The binder covered a surface of the transcriptional regulatory protein DevR (DosR) from Atribacteria that comprised a helix rich in aromatic and aliphatic side chains, neighbouring loops bearing several acidic residues, and part of another helix. The binder was a helical minibinder of 84 residues that met this surface mainly through its first and second helices, with further contacts from the intervening loop and the fourth helix.

Target sequence: MVSTTNKTIKVFLVDDNRFFLEGLAYIIATNQQLQVVGTANNGKEALKKIGEANPNVVVTDLVLPDINGIRLAKEILNKKNDVRVIVLSIYKDPEFIKAAKKVGVFAYLYKDESVDQLNRTIIEAYRSLSIQPTKKV

Starting binder sequence: MKLEEKLRKLRKNKKGRRYSKEEYFYSLLAEAVRALENGESNKEEIRKRIIKQLKDLGIYNEEAERQADKVLEYAEKRRKRKKQ

In silico complex, binder last:
């Protein structure tokens, strides 16, 4: 298997908390397999920028100022079949997890979990694109 | 009780509120990683800065110390293993 050290998984981050978003982007970028290709502070901005950035994995907060992250995930997944969405949240309510699963979110993670868990989940989400292509042209 | 209504309430409650300590954790972690990478290897100085920032957020002494230790633990693991 060819090494992936020269290969980056394109990650897009969505969160209205600028301090958190900046810190998360920095931490993700310390992993040589991952590249942050864009960020957004709300759902409308995210949808516009994702179309241009063509990320492999989108990590979004659940609560955004204009729409919720589950609805954002649904809109992303309806438009693109070569992307995975991860929700990263402080809220652990089972009903949010269930709703995210129904719209096709790859994983629902918590902000108080380890950074290594997030990085592993991003890589798993990326690898799932080659196993389960969702749609042919 | 509908999901959309609950999420709307969370959105309204979040407006104008301070960020959660979980969210500050990532910002503090990024600062710690930068400090260690820039050759600031004095962990106690970094720890004191983190504790001061946590205190400004209203986090009490013992909890601030636990959170600072957790931040440094994560930062050191990420720093060291880049070289290996």
């Amino acid at each position: 298997m060819v090494s992936t050290t020269n290969k980056t998984i394109k990650v897009f981050l969505v969160d209205d908390n600028r301090f958190f978003l900046e810190g998360l982007a920095y931490i993700i970028a310390t992993n040589q397999q991952l590249q942050v290709v864009g960020t957004a502070n709300n759902g409308k901005e995210a949808l516009k920028k994702i179309g241009e950035a063509n990320p492999n994995v989108v990590v979004t907060d659940l609560v955004l100022p204009d729409i919720n992250g589950i609805r954002l995930a649904k809109e992303i997944l309806n438009k693109k079949n070569d992307v995975r969405v991860i929700v990263l949240s402080i809220y652990k309510d089972p009903e949010f997890i269930k709703a995210a699963k129904k719209v096709g979110v790859f994983a629902y993670l918590y902000k108080d979990e380890s950074v290594d868990q997030l990085n592993r989940t991003i890589i798993e989400a990326y690898r799932s694109l080659s196993i389960q292509p969702t749609k042919k042209v | 009780m509908k999901l959309e209504e609950k999420l709307r309430k969370l959105r309204k409650n979040k407006k104008g509120r301070r960020y959660s300590k979980e969210e500050y954790f990532y910002s503090l972690l990024a600062e710690a990683v930068r400090a260690l990478e820039n050759g600031e290897s004095n962990k106690e100085e970094i720890r004191k800065r983190i504790i001061k920032q946590l205190k400004d957020l209203g986090i009490y002494n013992e909890e601030a110390e636990r959170q600072a230790d957790k931040v440094l633990e994560y930062a050191e693991k990420r720093r060291k293993r880049k070289k290996q």

All structures and changes in binding described here were computed, and none was measured. Each round made one or more replacements in the reference, meaning the best design up to that point, and was judged against it.

The first round made Lys70→Arg in the binder's fourth helix, where the lysine had no stable contact with the target. The replacement was predicted to be neutral and was not retained. The arginine only grazed target Asp112, probably too lightly for their opposite charges to matter.

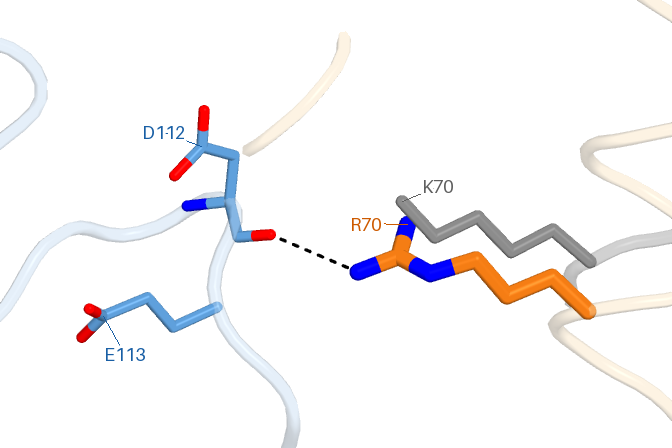
Lys70→Arg, with the old side chain in gray, the new one in orange, and target Asp112 and Glu113 in blue. Dashes in these pictures mark polar contacts in a single prediction; some don't hold up in repeat predictions, and the text doesn't count them.

Leu10→Glu altered a first-helix leucine that lay against target Val63, Tyr91 and Phe96. Predicted binding was about the same, and the reference stood. The glutamate kept only the contact with Tyr91, which suggested that the leucine's other hydrophobic contacts contributed little.

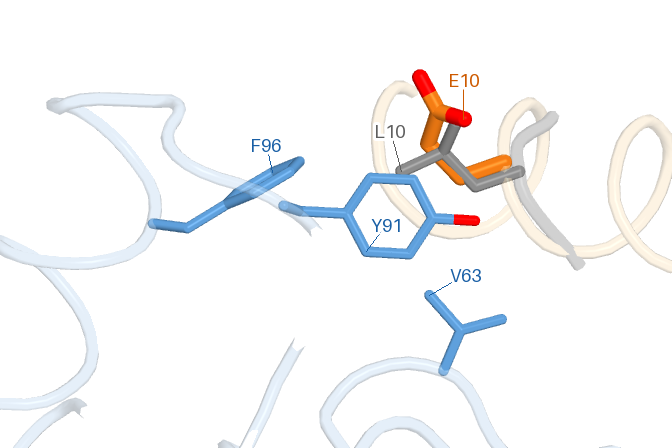
Leu10→Glu beside target Val63, Tyr91 and Phe96.

In the binder loop between the first two helices, Tyr19→His replaced a ring that rested on target Asn17. This was also predicted to be neutral, and the tyrosine stayed. The histidine hydrogen-bonded to Asn17 and touched target Phe19, but a hydrogen bond that displaces one to water may bring little net gain.

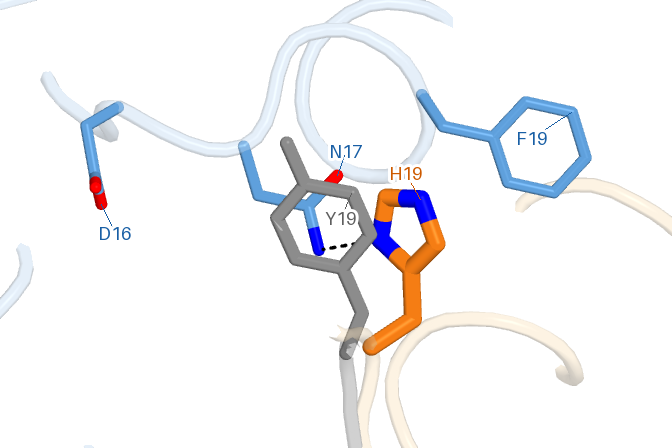
Tyr19→His with target Asp16, Asn17 and Phe19.

Round four made Arg78→Tyr in the fourth helix. The arginine had hydrogen-bonded to the target's Thr30 and Ile27 backbone, touched its Val115 and formed a salt bridge with its Asp116. The variant was predicted to bind far more tightly and became the reference. The tyrosine lay instead against target Tyr26 and Ala29, while the binder's second helix rearranged its contacts around target Glu22 and Gly23. An aromatic ring plausibly suited this nonpolar helix face better than a flexible, charged side chain whose polar bonds competed with solvent.

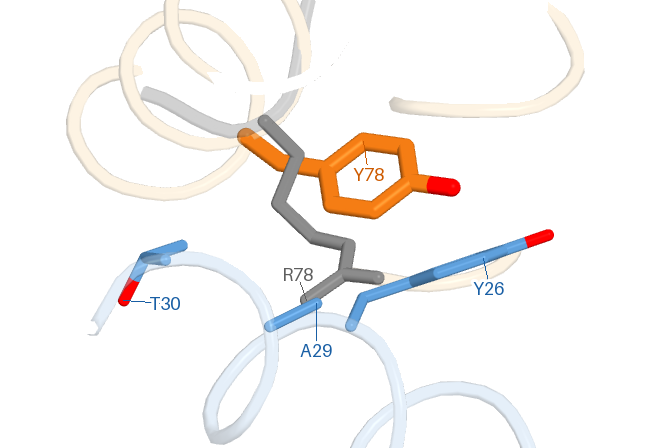
Arg78→Tyr with target Tyr26, Ala29 and Thr30, the earlier binder superimposed on the new pose.

Ser27→Ile changed a second-helix serine that only brushed target Asn17, Phe19 and Phe20. Predicted binding was stronger, and the replacement was carried forward. The isoleucine packed against both phenylalanines, although binder Arg34 lost its contact with Phe19. The branched hydrocarbon probably buried aromatic surface that the small, polar serine had left uncovered.

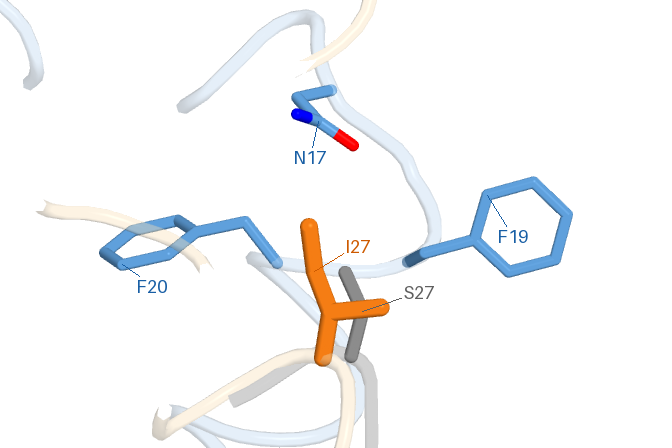
Ser27→Ile facing target Asn17, Phe19 and Phe20.

The sixth round combined Lys6→Arg + Tyr26→Trp. The lysine, in the first helix, formed salt bridges with target Asp93 and Glu95 and touched Phe96; the tyrosine, in the second, sat against target Phe20, Gly23, Leu24 and Ile27. The pair was predicted to diminish binding and was dropped. The arginine reproduced the lysine's contacts. The tryptophan left target Gly23, reached Val115 and Leu118 and hydrogen-bonded to the Lys111 backbone, while binder Tyr74 lost touch with target Ile27 and Val115. The larger ring may have crowded its neighbours, although neither replacement was tested alone.

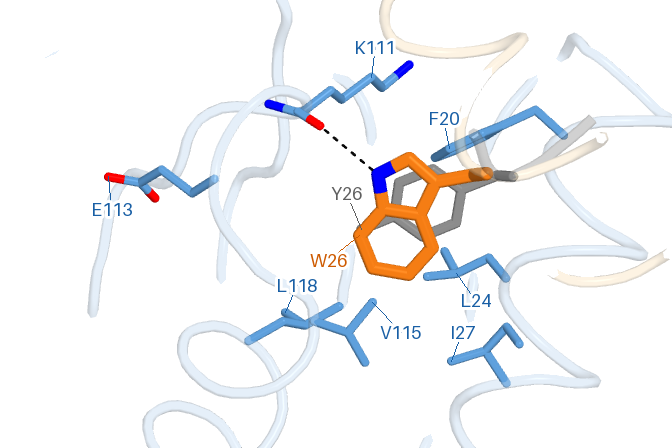
Tyr26→Trp among target Phe20, Leu24, Ile27, Lys111, Val115 and Leu118.

Lys6→Phe + Glu22→Arg replaced the same lysine together with a second-helix glutamate that touched target Ile90, Lys111 and the similarly charged Asp112. This design was predicted to bind far more weakly and was set aside. The phenylalanine still met target Phe96 but could not pair with Asp93 or Glu95, and the arginine kept Lys111 and Asp112 while losing Ile90. Binder Arg17 also came near the positive charge of target Lys111. The lost salt bridges, the extra positive charge near Lys111, or both could have been responsible.

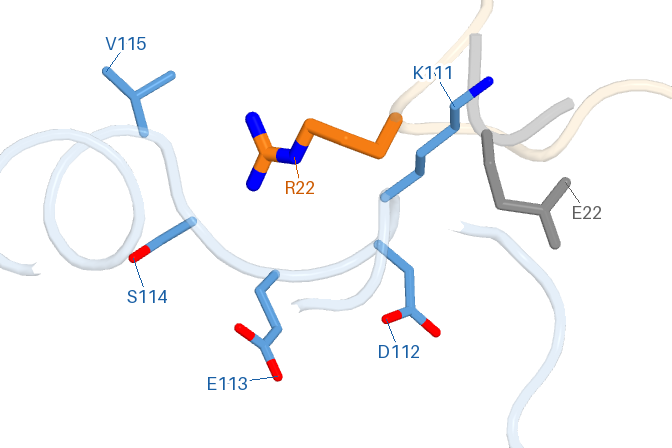
Glu22→Arg near target Lys111, Asp112 and Glu113, with the earlier binder overlaid on the new pose.

Further along the second helix, Arg34→Tyr replaced a residue that had no persistent target contact in the reference of the time. It was predicted to be strongly deleterious, so the arginine remained. The new ring lay on target Tyr26, and binder Ala30 lost contact with target Glu22. These modest differences did not explain so large an effect.

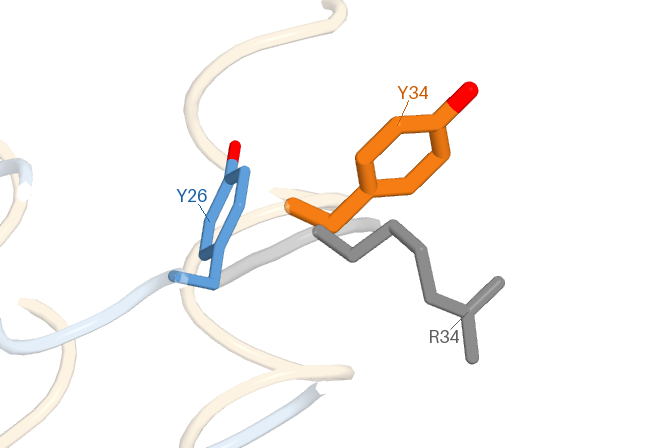
Arg34→Tyr and target Tyr26, with the earlier binder superimposed on the new pose.

In round nine, Ile27→Thr + Ala30→Gly altered the middle of the second helix, where the isoleucine covered target Phe19 and Phe20 and the alanine met target Glu22 and Tyr26. Predicted binding was much weaker, and neither replacement was kept. The threonine reached only Phe19, and the glycine scarcely met the target helix. Both removed nonpolar surface, and glycine also tends to destabilize helices, but their shares of the loss could not be separated here.

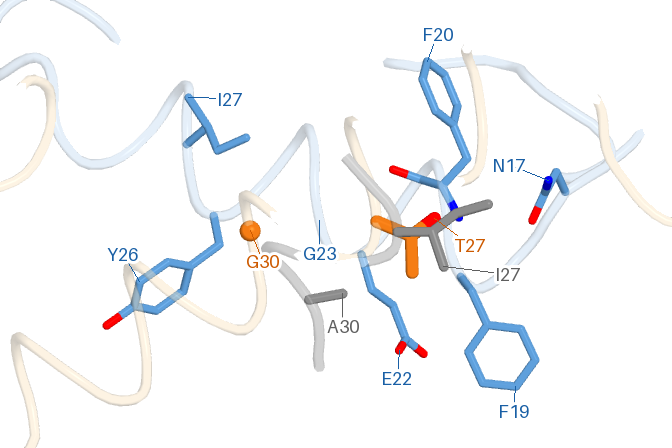
Ile27→Thr + Ala30→Gly opposite target Phe19, Phe20, Glu22, Gly23 and Tyr26.

Val33→Ser replaced a second-helix valine that rested against target Tyr26. The variant was predicted to bind much more weakly and was discarded. The serine still touched that tyrosine, so the contacts alone gave no explanation. A small hydroxyl-bearing side chain presumably covered the ring less well than the valine's methyl groups.

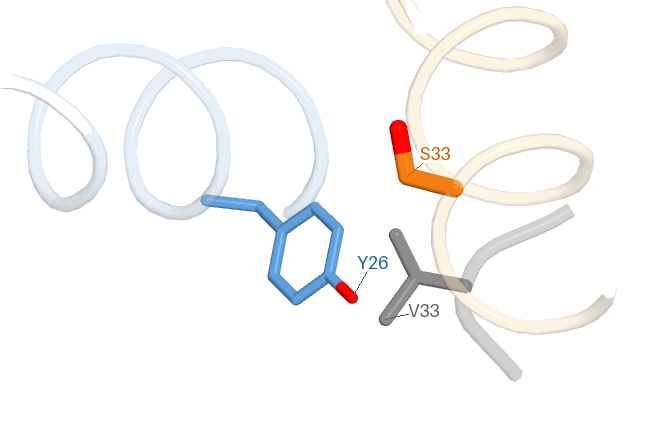
Val33→Ser next to target Tyr26.

The eleventh round made Leu10→Ala + Tyr26→Leu. The old leucine touched target Val63, Tyr91 and Phe96, and the old tyrosine touched target Phe20, Gly23, Leu24 and Ile27. Together the replacements were predicted to boost binding, and both entered the reference. Binder Ala10 retained only Tyr91, with which it gained a backbone hydrogen bond, while binder Leu26 kept all the tyrosine's partners and added target Val115. Nearby contacts also changed, with binder Tyr19 now hydrogen-bonding to target Asn17. A compact aliphatic side chain at position 26 may have fitted the hydrophobic patch better than either aromatic ring, but the gain could be assigned only to the pair.

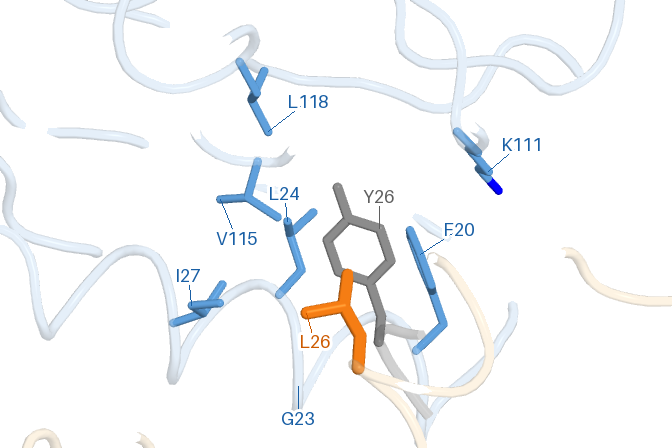
Tyr26→Leu among target Phe20, Gly23, Leu24, Ile27 and Val115.

Ala30→Gly was then made alone, at a point when the alanine lay against target Phe19 and Glu22. It was predicted to diminish binding, and the alanine was retained. The glycine merely skimmed target Phe19, Glu22, Gly23 and Tyr26. In keeping with round nine, the alanine's methyl group appeared to matter, through close packing, helix stability or both.

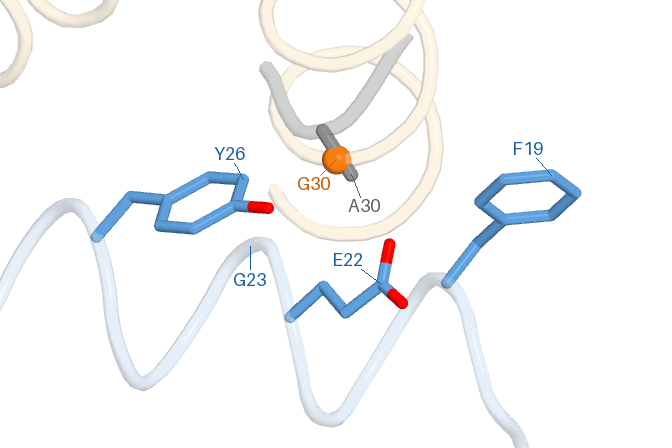
Ala30→Gly opposite target Phe19, Glu22, Gly23 and Tyr26.

Leu26→Arg replaced the binder leucine lying among target Phe20, Gly23, Leu24, Ile27 and Val115. Predicted binding became far weaker, leaving the reference unchanged. The binder shifted on the target, and the arginine kept Phe20 and Val115 but left the other partners, hydrogen-bonding to the backbone of target Lys111 and Glu113. Those bonds apparently did not repay the cost of bringing a charge into a hydrophobic patch.

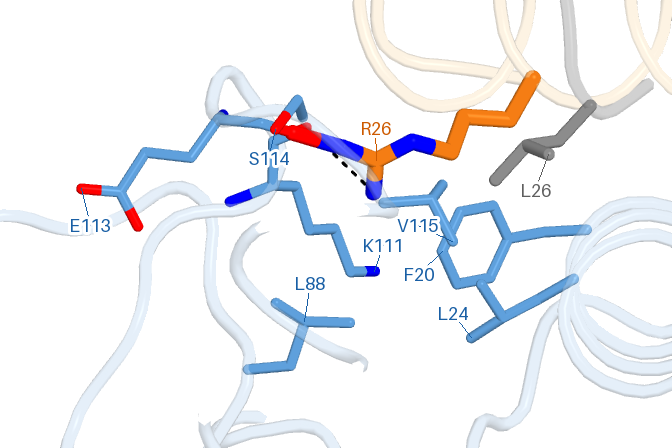
Leu26→Arg with target Phe20, Leu24, Lys111, Glu113 and Val115.

Near the start of the first helix, Leu3→Tyr changed a residue in contact with target Phe96 and Ala99. The predicted effect was neutral, and the leucine stayed. The tyrosine kept both partners and added target Ile70, while binder Glu4 gained a salt bridge with target Arg71. Extra contacts at this end of the interface seemed to be worth little.

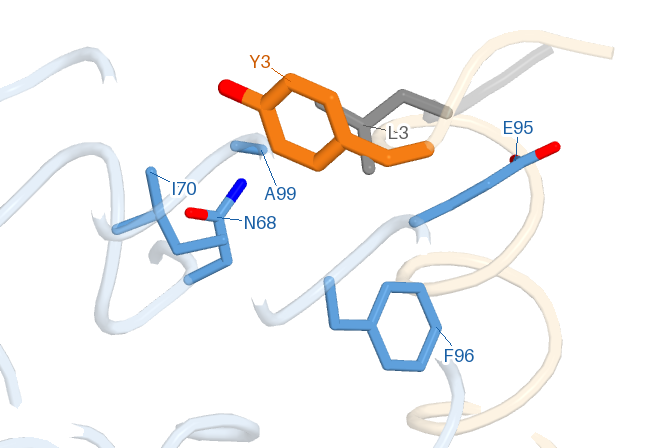
Leu3→Tyr beside target Ile70, Phe96 and Ala99.

Arg81→Met replaced a fourth-helix arginine that hydrogen-bonded to the backbone of target Ala29 and Asn31 and touched Gln32. Predicted binding was essentially unchanged, and the replacement was not adopted. The methionine lay against target Thr30 and Gln32, so its packing may have roughly offset the lost hydrogen bonds.

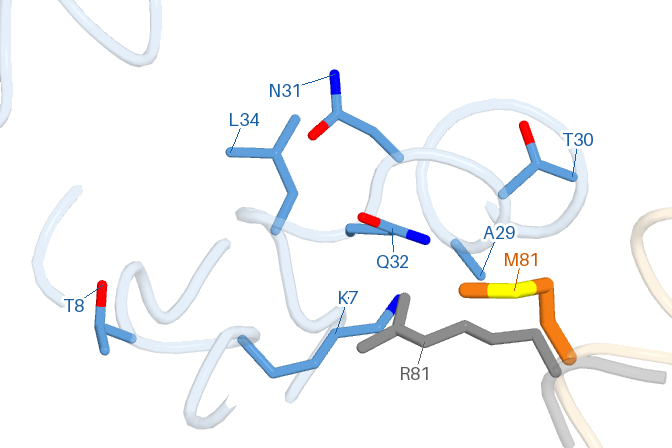
Arg81→Met with target Ala29, Thr30, Asn31 and Gln32.

In round sixteen, Glu22→Gln removed the charge of the second-helix glutamate beside target Asp112. The variant was predicted to bind about as tightly as the reference, which was kept. The glutamine made the same contact, suggesting that a negative charge here was neither needed nor costly.

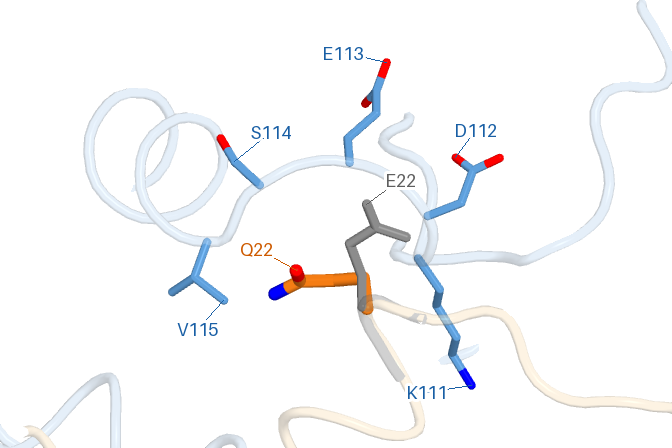
Glu22→Gln near target Lys111, Asp112 and Glu113.

Arg34→Tyr + Tyr74→Leu altered the second and fourth helices together. By then the arginine touched target Phe19 and formed a salt bridge with target Glu22, while the old tyrosine rested on target Ile27 and Thr30. The combination was predicted to be highly deleterious and was rejected. Binder Tyr34 made no lasting target contact, and Leu74 kept only target Ile27. Either loss could have contributed. Arg34→Tyr alone had fared badly in round eight, when there was no salt bridge to lose, so that bridge was unlikely to be the whole explanation.

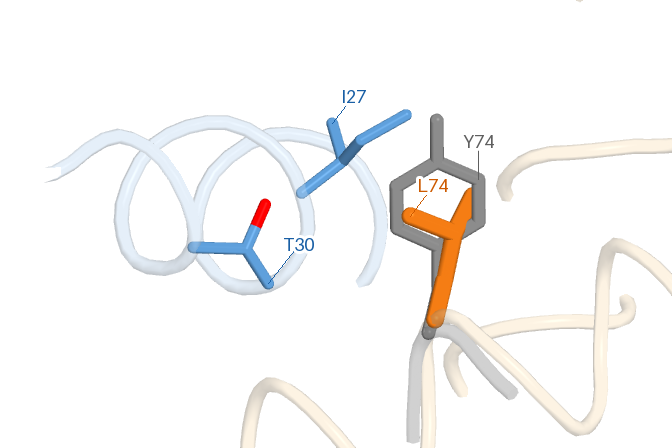
Tyr74→Leu beside target Ile27 and Thr30.

The best design overall was therefore the reference established in round eleven, carrying Leu10→Ala + Tyr26→Leu + Ser27→Ile + Arg78→Tyr. It was predicted to bind far more tightly than the starting design, and its interface was modelled with confidence.

Final binder sequence: MKLEEKLRKARKNKKGRRYSKEEYFLILLAEAVRALENGESNKEEIRKRIIKQLKDLGIYNEEAERQADKVLEYAEKYRKRKKQ

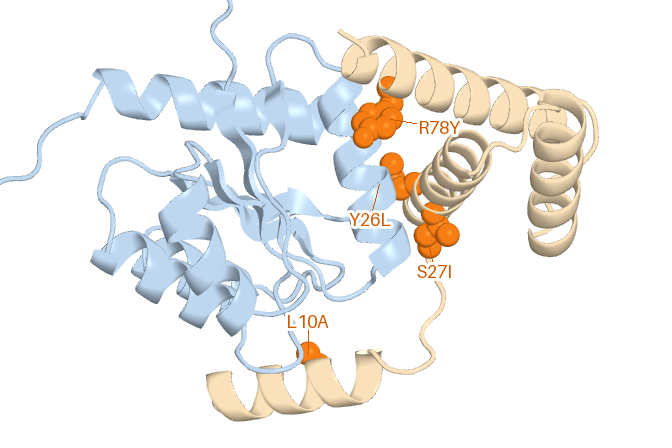
The final complex, with the target in pale blue, the binder in pale orange and the side chains that differ from the start as orange spheres.

Taken together, the predictions favored close nonpolar coverage of the target helix that includes Phe19 through Thr30. On the binder's second helix, this meant leucine at position 26 (introduced alongside alanine at 10), isoleucine at 27 against target Phe19 and Phe20, alanine at 30, and valine at 33 against target Tyr26. On the fourth helix, they favored tyrosine over arginine at 78, against target Tyr26 and Ala29. They also supported keeping binder Arg34 and, less certainly because only paired replacements tested them, Lys6 beside target Asp93 and Tyr74 against target Ile27 and Thr30. Binder positions 3, 10, 19, 22, 70 and 81 tolerated the single replacements tried without predicted gain. The choices disfavored in the binder were arginine and possibly tryptophan at 26, glycine at 30, serine at 27 or 33, tyrosine at 34, and phenylalanine at 6 combined with arginine at 22.